Student: The target is the cellobiose-specific IIa component of the PTS system from Pectobacteriaceae.

Target sequence: MDVETRMIELIVKSGETRSCAMEALRAARRGEWDHVDELLKMAAVALNRAQLIQTGFIGYQSKEKTNLELIVVHAQDHLMNAMLCRELAEEIIELRKDVSGVNMHMR

Starting nanobody, numbered sequentially: QVQLQESGGGLVQAGGSLRLSCAASGNISSSDTVGWYRQAPGKEREFVAGIYLSLTSYADSVKGRFTISRDNAKNTVYLQMNSLKPEDTAVYYCAATLSSDRTTYWGQGTQVTVSS

Folding the sequences together gives this model.
């Protein structure tokens, strides 16, 4: 798989991660907790696939510099955004569970 | 926010051609990433072709037969499919990942059936 294909797929998978995380937040607002769990699982799968693509590319640097540095930076930006979005969504969902009594935690 | 609608699918004999269109409800610029994916029954969705700026990329199975292109004035991305084979039979989806919100949007898909 060439670098261009890897970067396009990294961008798309990162976008899927973010999409699922944001939809999980909306489902949590509606109290749809089974749907929240499914969406968070989908986000984790998409993120894992994006991270595997990233790991393969990092090892590629030793071969050559490319004039594709703009797409590489762009793809990394999408990945970092998706990672942060997922982390924050999980924290907000746990807070919403605590507020609604779903977790029943001593806090 | 954008809605994507695929069109141009249908039944075609092996060796034939089809052109798929992915029309967007909002502005899509060349800085947005658009891809075509396909899913055959019982299989996972797989990458077919993608475009970002002037960069195009293709799965090995379709190189030389399929061409992705973009018409920014029409907010539409195309997939020209030539020399179609029965193994190209699938539901074809377009996906757009917008730079503005970092989110991937999917169309509902269009069926392509290639008979032998």
């Amino acid at each position: 798989m060439d670098v261009e294909t890897r970067m396009i797929e990294l961008i798309v998978k990162s976008g899927e991660t973010r999409s699922c995380a944001m939809e999980a937040l909306r489902a949590a607002r509606r109290g749809e907790w089974d749907h929240v769990d499914e969406l968070l699982k989908m986000a984790a799968v998409a993120l894992n696939r994006a991270q595997l693509i990233q790991t393969g590319f990092i090892g590629y640097q030793s071969k050559e510099k490319t004039n594709l540095e703009l797409i590489v930076v762009h793809a990394q930006d999408h990945l970092m955004n998706a990672m942060l979005c997922r982390e924050l969504a999980e924290e907000i969902i746990e807070l919403r569970k605590d507020v609604s009594g779903v977790n029943m935690h001593m806090r | 926010q954008v809605q994507l609608q695929e069109s141009g699918g249908g039944l075609v004999q092996a060796g034939g051609s089809l052109r798929l269109s992915c029309a967007a409800s909002g502005n899509i610029s060349s800085s947005d990433t658009v891809g075509w994916y396909r899913q055959a029954p019982g299989k996972e969705r797989e990458f077919v072709a993608g475009i970002y700026l002037s960069l195009t990329s293709y799965a090995d199975s379709v190189k030389g037969r399929f061409t992705i292109s973009r018409d920014n004035a029409k907010n539409t991305v195309y997939l020209q499919m030539n020399s179609l084979k029965p193994e190209d039979t699938a539901v074809y989806y377009c996906a757009a990942t917008l730079s503005s919100d970092r989110t991937t949007y999917w169309g509902q898909g269009t069926q392509v059936t290639v008979s032998s």

Tutor: Every structure and every shift in binding here comes from computation, not measurement.

Student: The first variant swaps the nanobody's leucine 55 to tyrosine and threonine 97 to valine. Leu55, in CDR2, touches the target's Glu4 and Ile71; Thr97, in CDR3, touches its Ile11. What happens?

Tutor: The pair is predicted to improve binding greatly and becomes the current lead. Tyr55 keeps the same partners, while Val97 also reaches the target's Val12. Replacing a hydroxyl with a methyl probably suits that greasy patch.

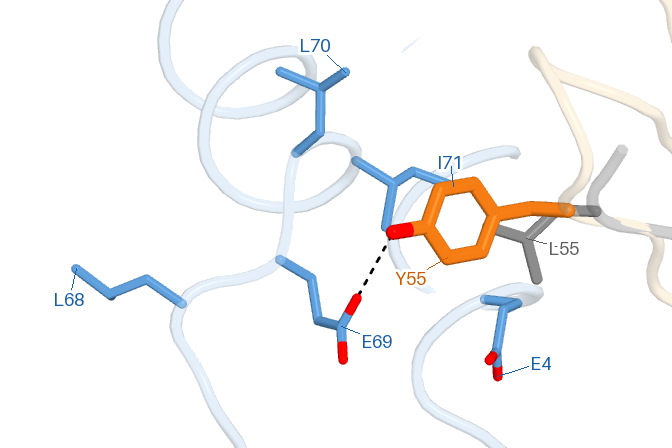
Leucine 55 to tyrosine near the target's Glu4 and Ile71, with the old side chain gray, the new orange and target residues blue. Here and below, any dashes link polar atoms that lie close in one sampled model; the text counts only contacts that most of the models share.

Student: What about threonine 103 to arginine in CDR3? Thr103 hydrogen-bonds to the target's Arg18 and touches Ser19.

Tutor: It comes out ahead in the prediction and is carried forward. Arg103 lies along the target's Arg18 and Met22, hydrogen-bonds to Ser19 and forms a salt bridge with Glu23. Length and positive charge probably both help.

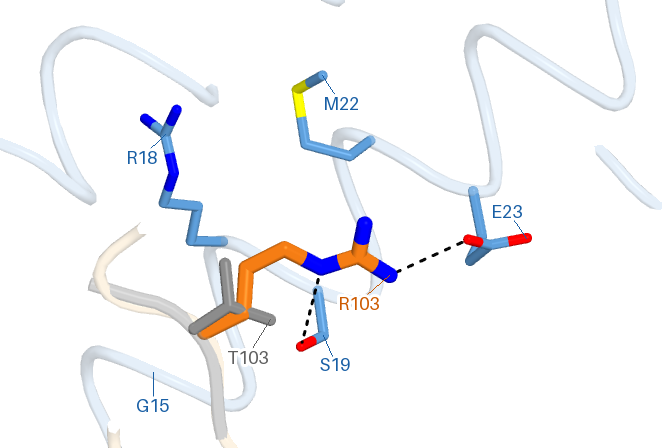
Threonine 103 to arginine, with the target's Arg18, Ser19, Met22 and Glu23.

Student: Now tyrosine 52 to phenylalanine, with arginine 103 to aspartate? Tyr52, in CDR2, touches the target's Ile71 and hydrogen-bonds to His74; Arg103 pairs with Glu23.

Tutor: These are predicted to impair binding, so the current lead stays. Phe52 has no hydroxyl for His74. Asp103 pairs with the target's Arg18 but loses Met22 and Glu23. Either swap could be responsible.

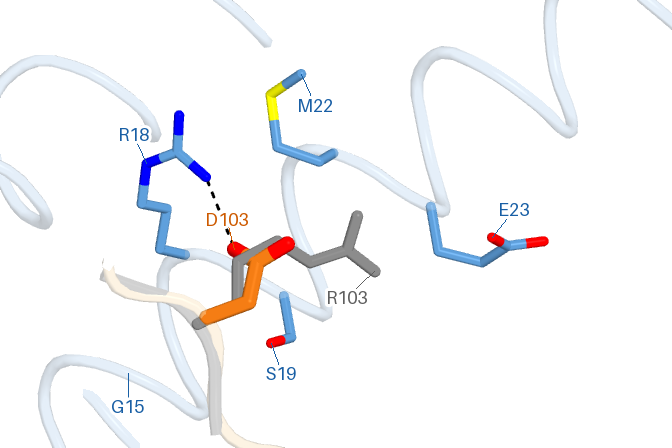
Arginine 103 to aspartate, with the target's Arg18, Met22 and Glu23.

Student: And tyrosine 55 to leucine, aspartate 101 to serine and arginine 103 to aspartate? They contact the target's Glu4 and Ile71, Arg18, and Ser19 through Glu23, respectively.

Tutor: That variant falls far behind in the prediction. Ser101 preserves the backbone hydrogen bond to Arg18, but Asp103 again misses Glu23, and the nanobody's Tyr52 loses its bond to His74. The losses may add up.

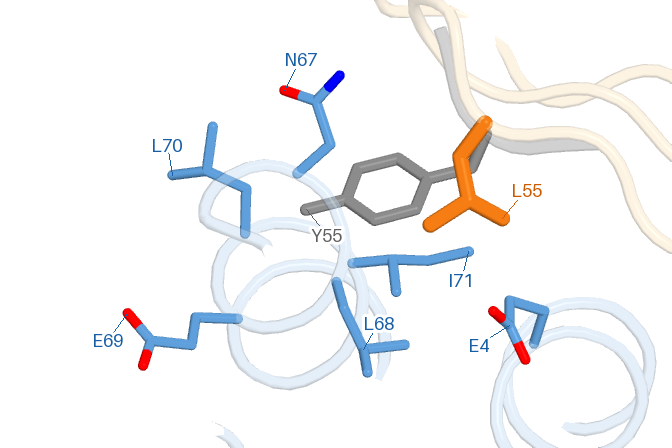
Tyrosine 55 to leucine, with the target's Glu4, Asn67 and Ile71.

Student: Suppose we only return valine 97 to threonine? Val97 rests against the target's Ile11 and Val12.

Tutor: The reversal is predicted to impair binding. Thr97 loses Val12, and since the two side chains are similar in shape, this suggests the spot prefers a nonpolar one.

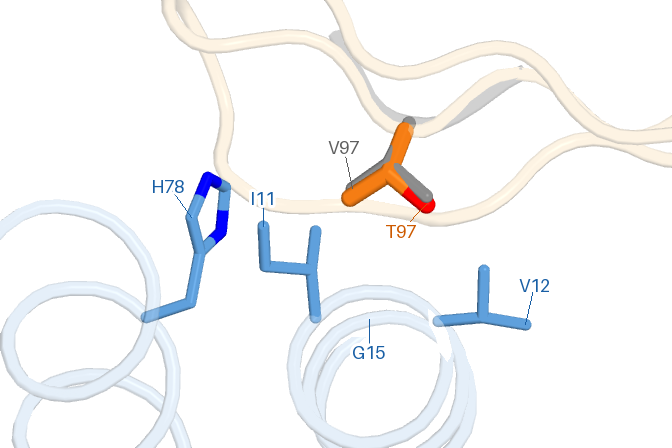
Valine 97 to threonine, with the target's Ile11 and Val12.

Student: How about arginine 102 to lysine in CDR3? Arg102 forms a salt bridge with the target's Asp77 and touches His78 and Asn81.

Tutor: Predicted binding is essentially unchanged, and the current lead keeps arginine. Lysine, also long and positive, makes the same contacts.

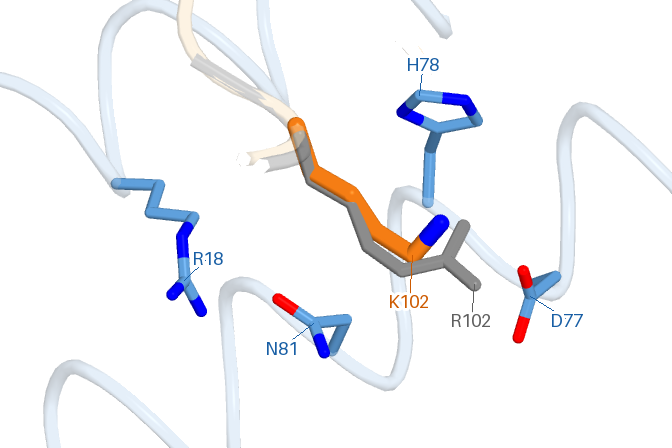
Arginine 102 to lysine, with the target's Asp77, His78 and Asn81.

Student: Next come tyrosine 55 to phenylalanine, serine 57 to aspartate and serine 99 to glycine. Tyr55 meets the target's Glu4 and Ile71, Ser57 touches Glu4 and hydrogen-bonds to Thr5, and Ser99 grazes His74 and His78.

Tutor: Together they are predicted to impair binding severely. The complex cannot be placed reliably, so the new contacts are unknown. Asp57 might be repelled by the target's Asp2 and Glu4, but that is a guess.

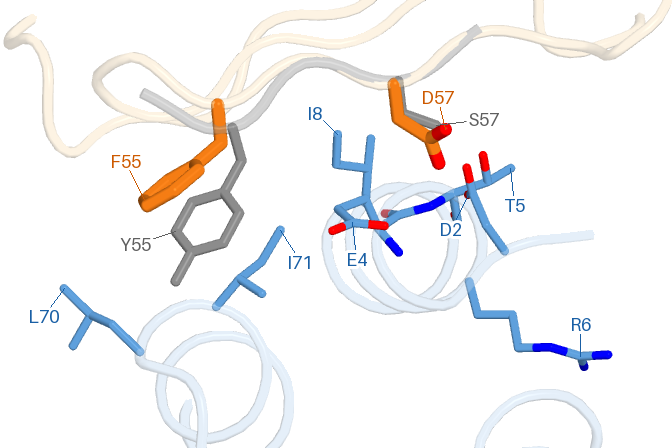
Tyrosine 55 to phenylalanine and serine 57 to aspartate, laid onto the earlier pose near the target's Asp2, Glu4 and Thr5.

Student: What does tyrosine 55 to leucine do alone, beside the target's Glu4 and Ile71?

Tutor: It comes out behind in the prediction. Leu55 keeps both partners, but the nanobody's Tyr52 loses its bond to His74, so Tyr55 may help position that neighbor.

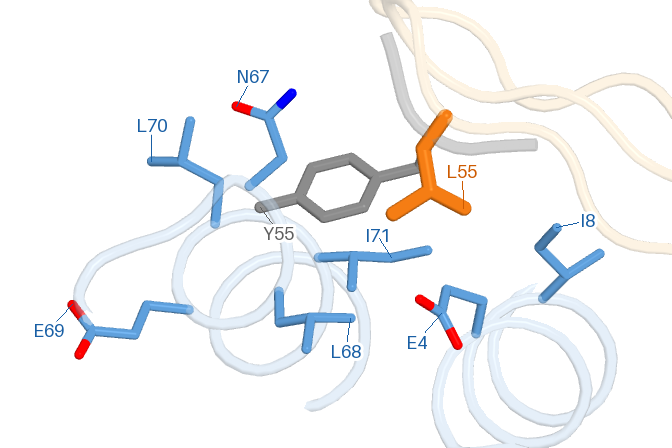
Tyrosine 55 to leucine, with the target's Glu4, Leu70 and Ile71.

Student: Then tyrosine 52 to isoleucine, tyrosine 55 to leucine and arginine 102 to lysine? The tyrosines flank the target's Ile71, Tyr52 bonds to His74, and Arg102 pairs with Asp77.

Tutor: This combination is predicted to improve binding and becomes the current lead. Ile52 retains only Ile71, while the other two keep their contacts. Neither of those helped alone, which points toward Ile52 or its pairing with Leu55, though the contacts don't explain the gain.

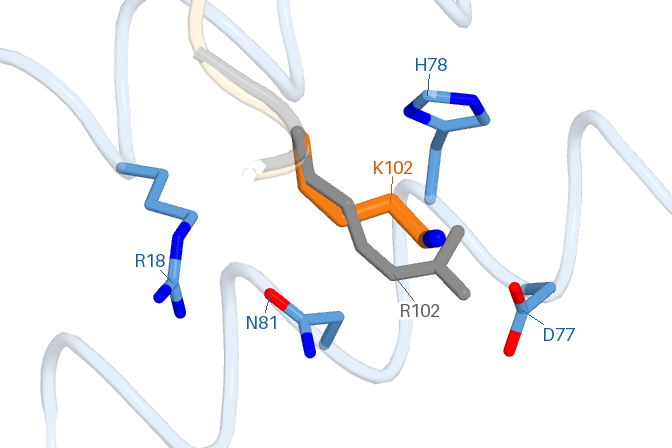
Arginine 102 to lysine, with the target's Arg18, Asp77, His78 and Asn81.

Student: What of threonine 33 to isoleucine, glycine 50 to proline and arginine 103 to methionine? Thr33, in CDR1, touches the target's Ile8 and Ile11, Gly50 brushes Ile8, and Arg103 bonds to Ser19 and Glu23.

Tutor: They trail by a wide margin in the prediction. Pro50 meets Ile8, but Ile33 loses it, and Met103 gives up both polar links. Proline may also strain the backbone; the causes can't be separated.

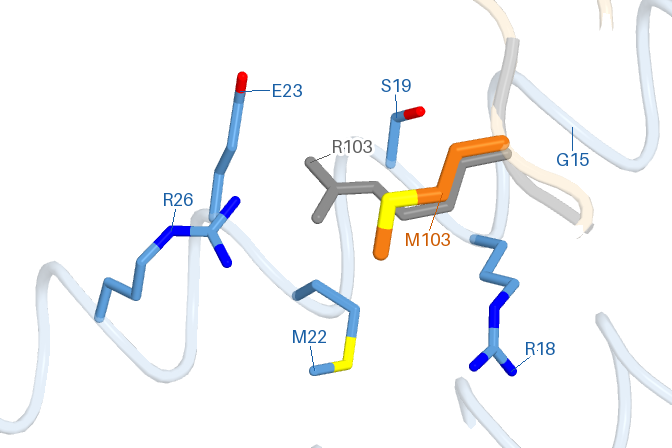
Arginine 103 to methionine, with the target's Ser19, Met22, Glu23 and Arg26.

Student: And lysine 102 to glycine? Lys102 pairs with the target's Asp77 and touches His78 and Asn81.

Tutor: The prediction comes out about level, and lysine stays. Glycine loses the salt bridge and only skims the target, so that bridge apparently contributes little.

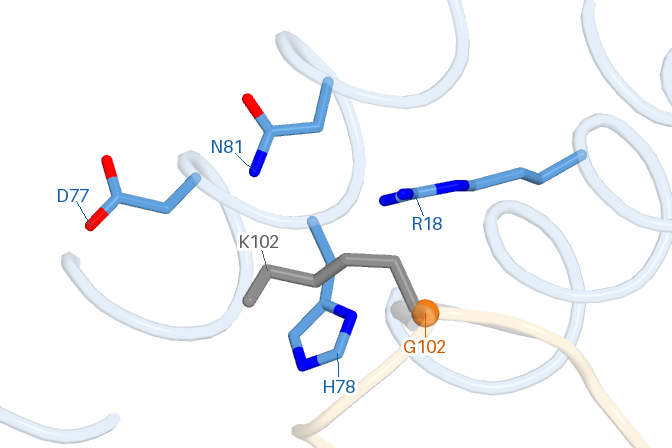
Lysine 102 to glycine, with the target's Asp77, His78 and Asn81.

Student: How does serine 31 to isoleucine fare in CDR1? Ser31 hardly reaches the target's His74.

Tutor: It is predicted to improve binding and joins the current lead. Ile31 makes no lasting target contact, but the nanobody's Asp32 now hydrogen-bonds to His74 and His78, and Ile52 reaches Met7, while a few contacts elsewhere fade. The benefit is probably indirect, through a shifted loop.

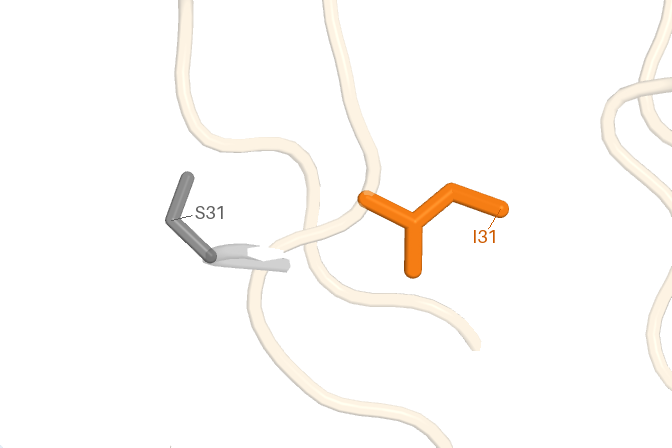
Serine 31 to isoleucine, with the old binder laid onto the new pose and no target residue near enough to draw.

Student: Now lysine 102 to histidine and threonine 104 to asparagine? Lys102 touches the target's His78 and Asn81. Thr104, in CDR3, hydrogen-bonds to the backbone of its Val12, Gly15 and Glu16, and to Ser19.

Tutor: The prediction puts these far behind. His102 loses Asn81, and Asn104 loses the bonds to Val12 and Glu16. Since position 102 tolerates glycine, the loss of threonine is the likelier cause.

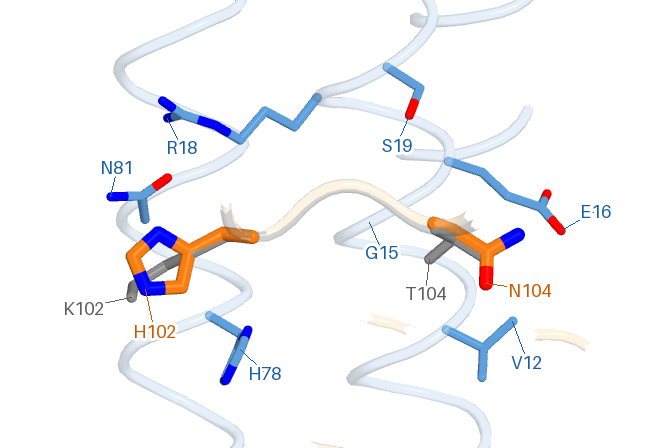
Threonine 104 to asparagine and lysine 102 to histidine, with the target's Val12, Glu16, His78 and Asn81.

Student: What about aspartate 32 to phenylalanine, isoleucine 51 to threonine and isoleucine 52 to valine? Asp32 bonds to the target's His74 and His78, Ile51 grazes Ile8, and Ile52 nestles among Met7, Ile8, Ile11 and Ile71.

Tutor: The trio is predicted to impair binding. Phe32 touches Ile11 and both histidines without those hydrogen bonds, Thr51 remains peripheral, and the shorter Val52 loses Met7 and Ile11. Lost bonds and looser packing could both matter.

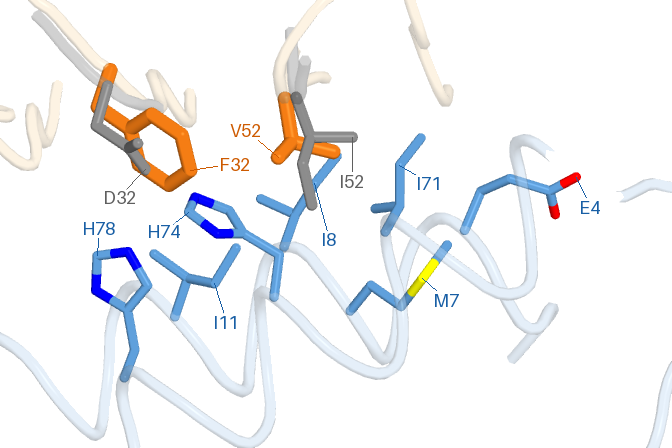
Isoleucine 52 to valine and aspartate 32 to phenylalanine, with the target's Met7, Ile11, His74 and His78.

Student: And just aspartate 32 to leucine, at the residue bonded to the target's His74 and His78?

Tutor: It comes out behind in the prediction. Leu32 finds no stable contact, and the nanobody's Ile52 slips from Met7. The histidines seem to want a polar partner.

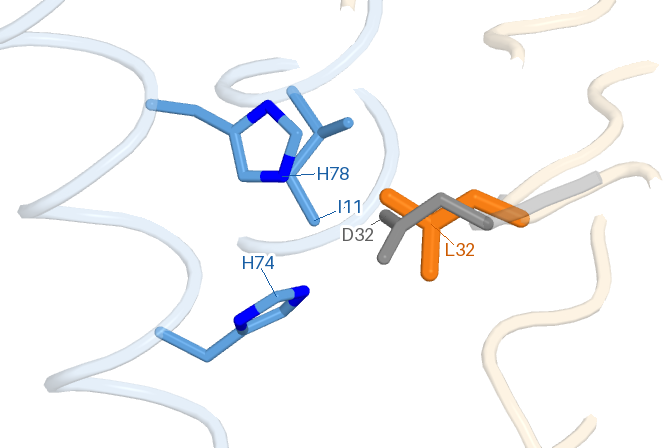
Aspartate 32 to leucine, with the target's Ile11, His74 and His78.

Student: Then isoleucine 52 to alanine with lysine 102 to glutamate? Ile52 fills the target's patch around Ile8, Ile11 and Ile71; Lys102 touches His78 and Asn81.

Tutor: These are predicted to impair binding. Glu102 gains a salt bridge to the target's Arg18 and a hydrogen bond to Asn81, but Ala52 scarcely reaches the patch. The lost packing plausibly outweighs those gains.

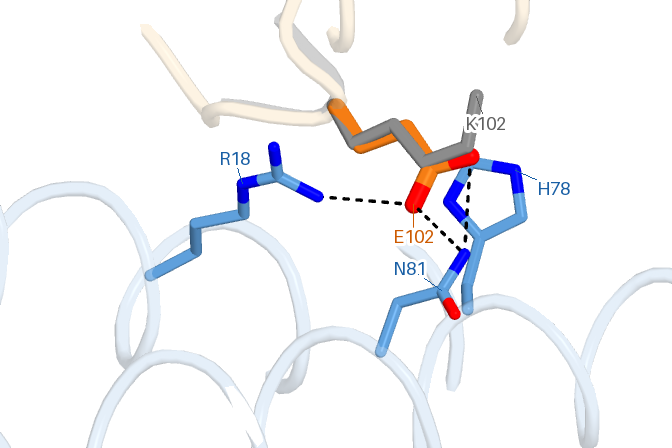
Lysine 102 to glutamate, with the target's Arg18, His78 and Asn81.

Student: What about leucine 53 to tyrosine, lysine 102 to alanine and threonine 104 to tyrosine? Leu53 touches the target's Ile71 and His74, Lys102 its His78 and Asn81, and Thr104 bonds to its helix backbone.

Tutor: This variant lands far behind in the prediction. Tyr53 loses Ile71, Ala102 makes little contact, and Tyr104 loses the bonds to Val12, Gly15 and Glu16. A bulky ring may fit poorly against that helix, though no swap is isolated.

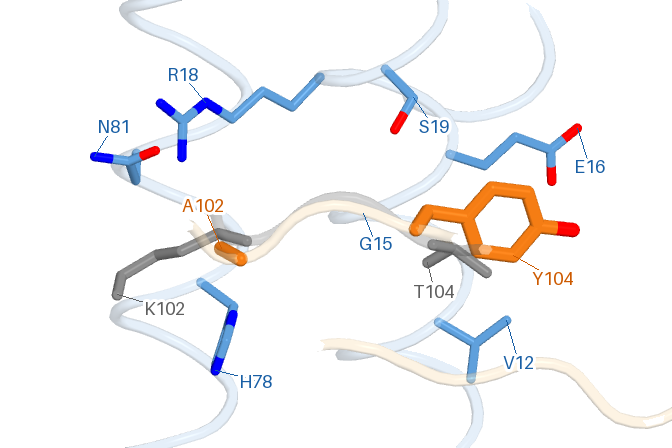
Threonine 104 to tyrosine and lysine 102 to alanine, with the target's Val12, Gly15, Glu16 and His78.

Student: So which design is best overall?

Tutor: The current lead, which carries Ile31, Ile52, Val97, Lys102 and Arg103, with Leu55 restored. It is predicted to bind far better than the start, with a confidently modelled interface.

Final sequence: QVQLQESGGGLVQAGGSLRLSCAASGNISSIDTVGWYRQAPGKEREFVAGIILSLTSYADSVKGRFTISRDNAKNTVYLQMNSLKPEDTAVYYCAAVLSSDKRTYWGQGTQVTVSS

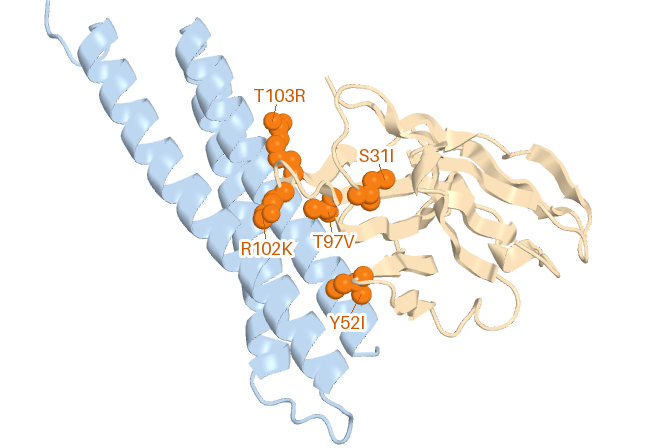
The final complex, target pale blue and nanobody pale orange, with side chains that differ from the start as orange spheres.

Student: What does this target want from a binder?

Tutor: The predictions favor nonpolar side chains against its Met7, Ile8, Ile11, Val12 and Ile71, supplied by the nanobody's Ile52 and Val97. Around that patch they favor specific polar partners: Asp32 for the target's His74 and His78, Arg103 for its Ser19 and Glu23, and a compact Thr104 for its helix backbone. Ile31 seems to help indirectly, while position 102 is forgiving.

They disfavor threonine at 97 and greasy side chains at 32. Less certainly, because those swaps come in groups, avoid shrinking Ile52, removing the positive charge at 103, enlarging Thr104 or placing an acid at 57.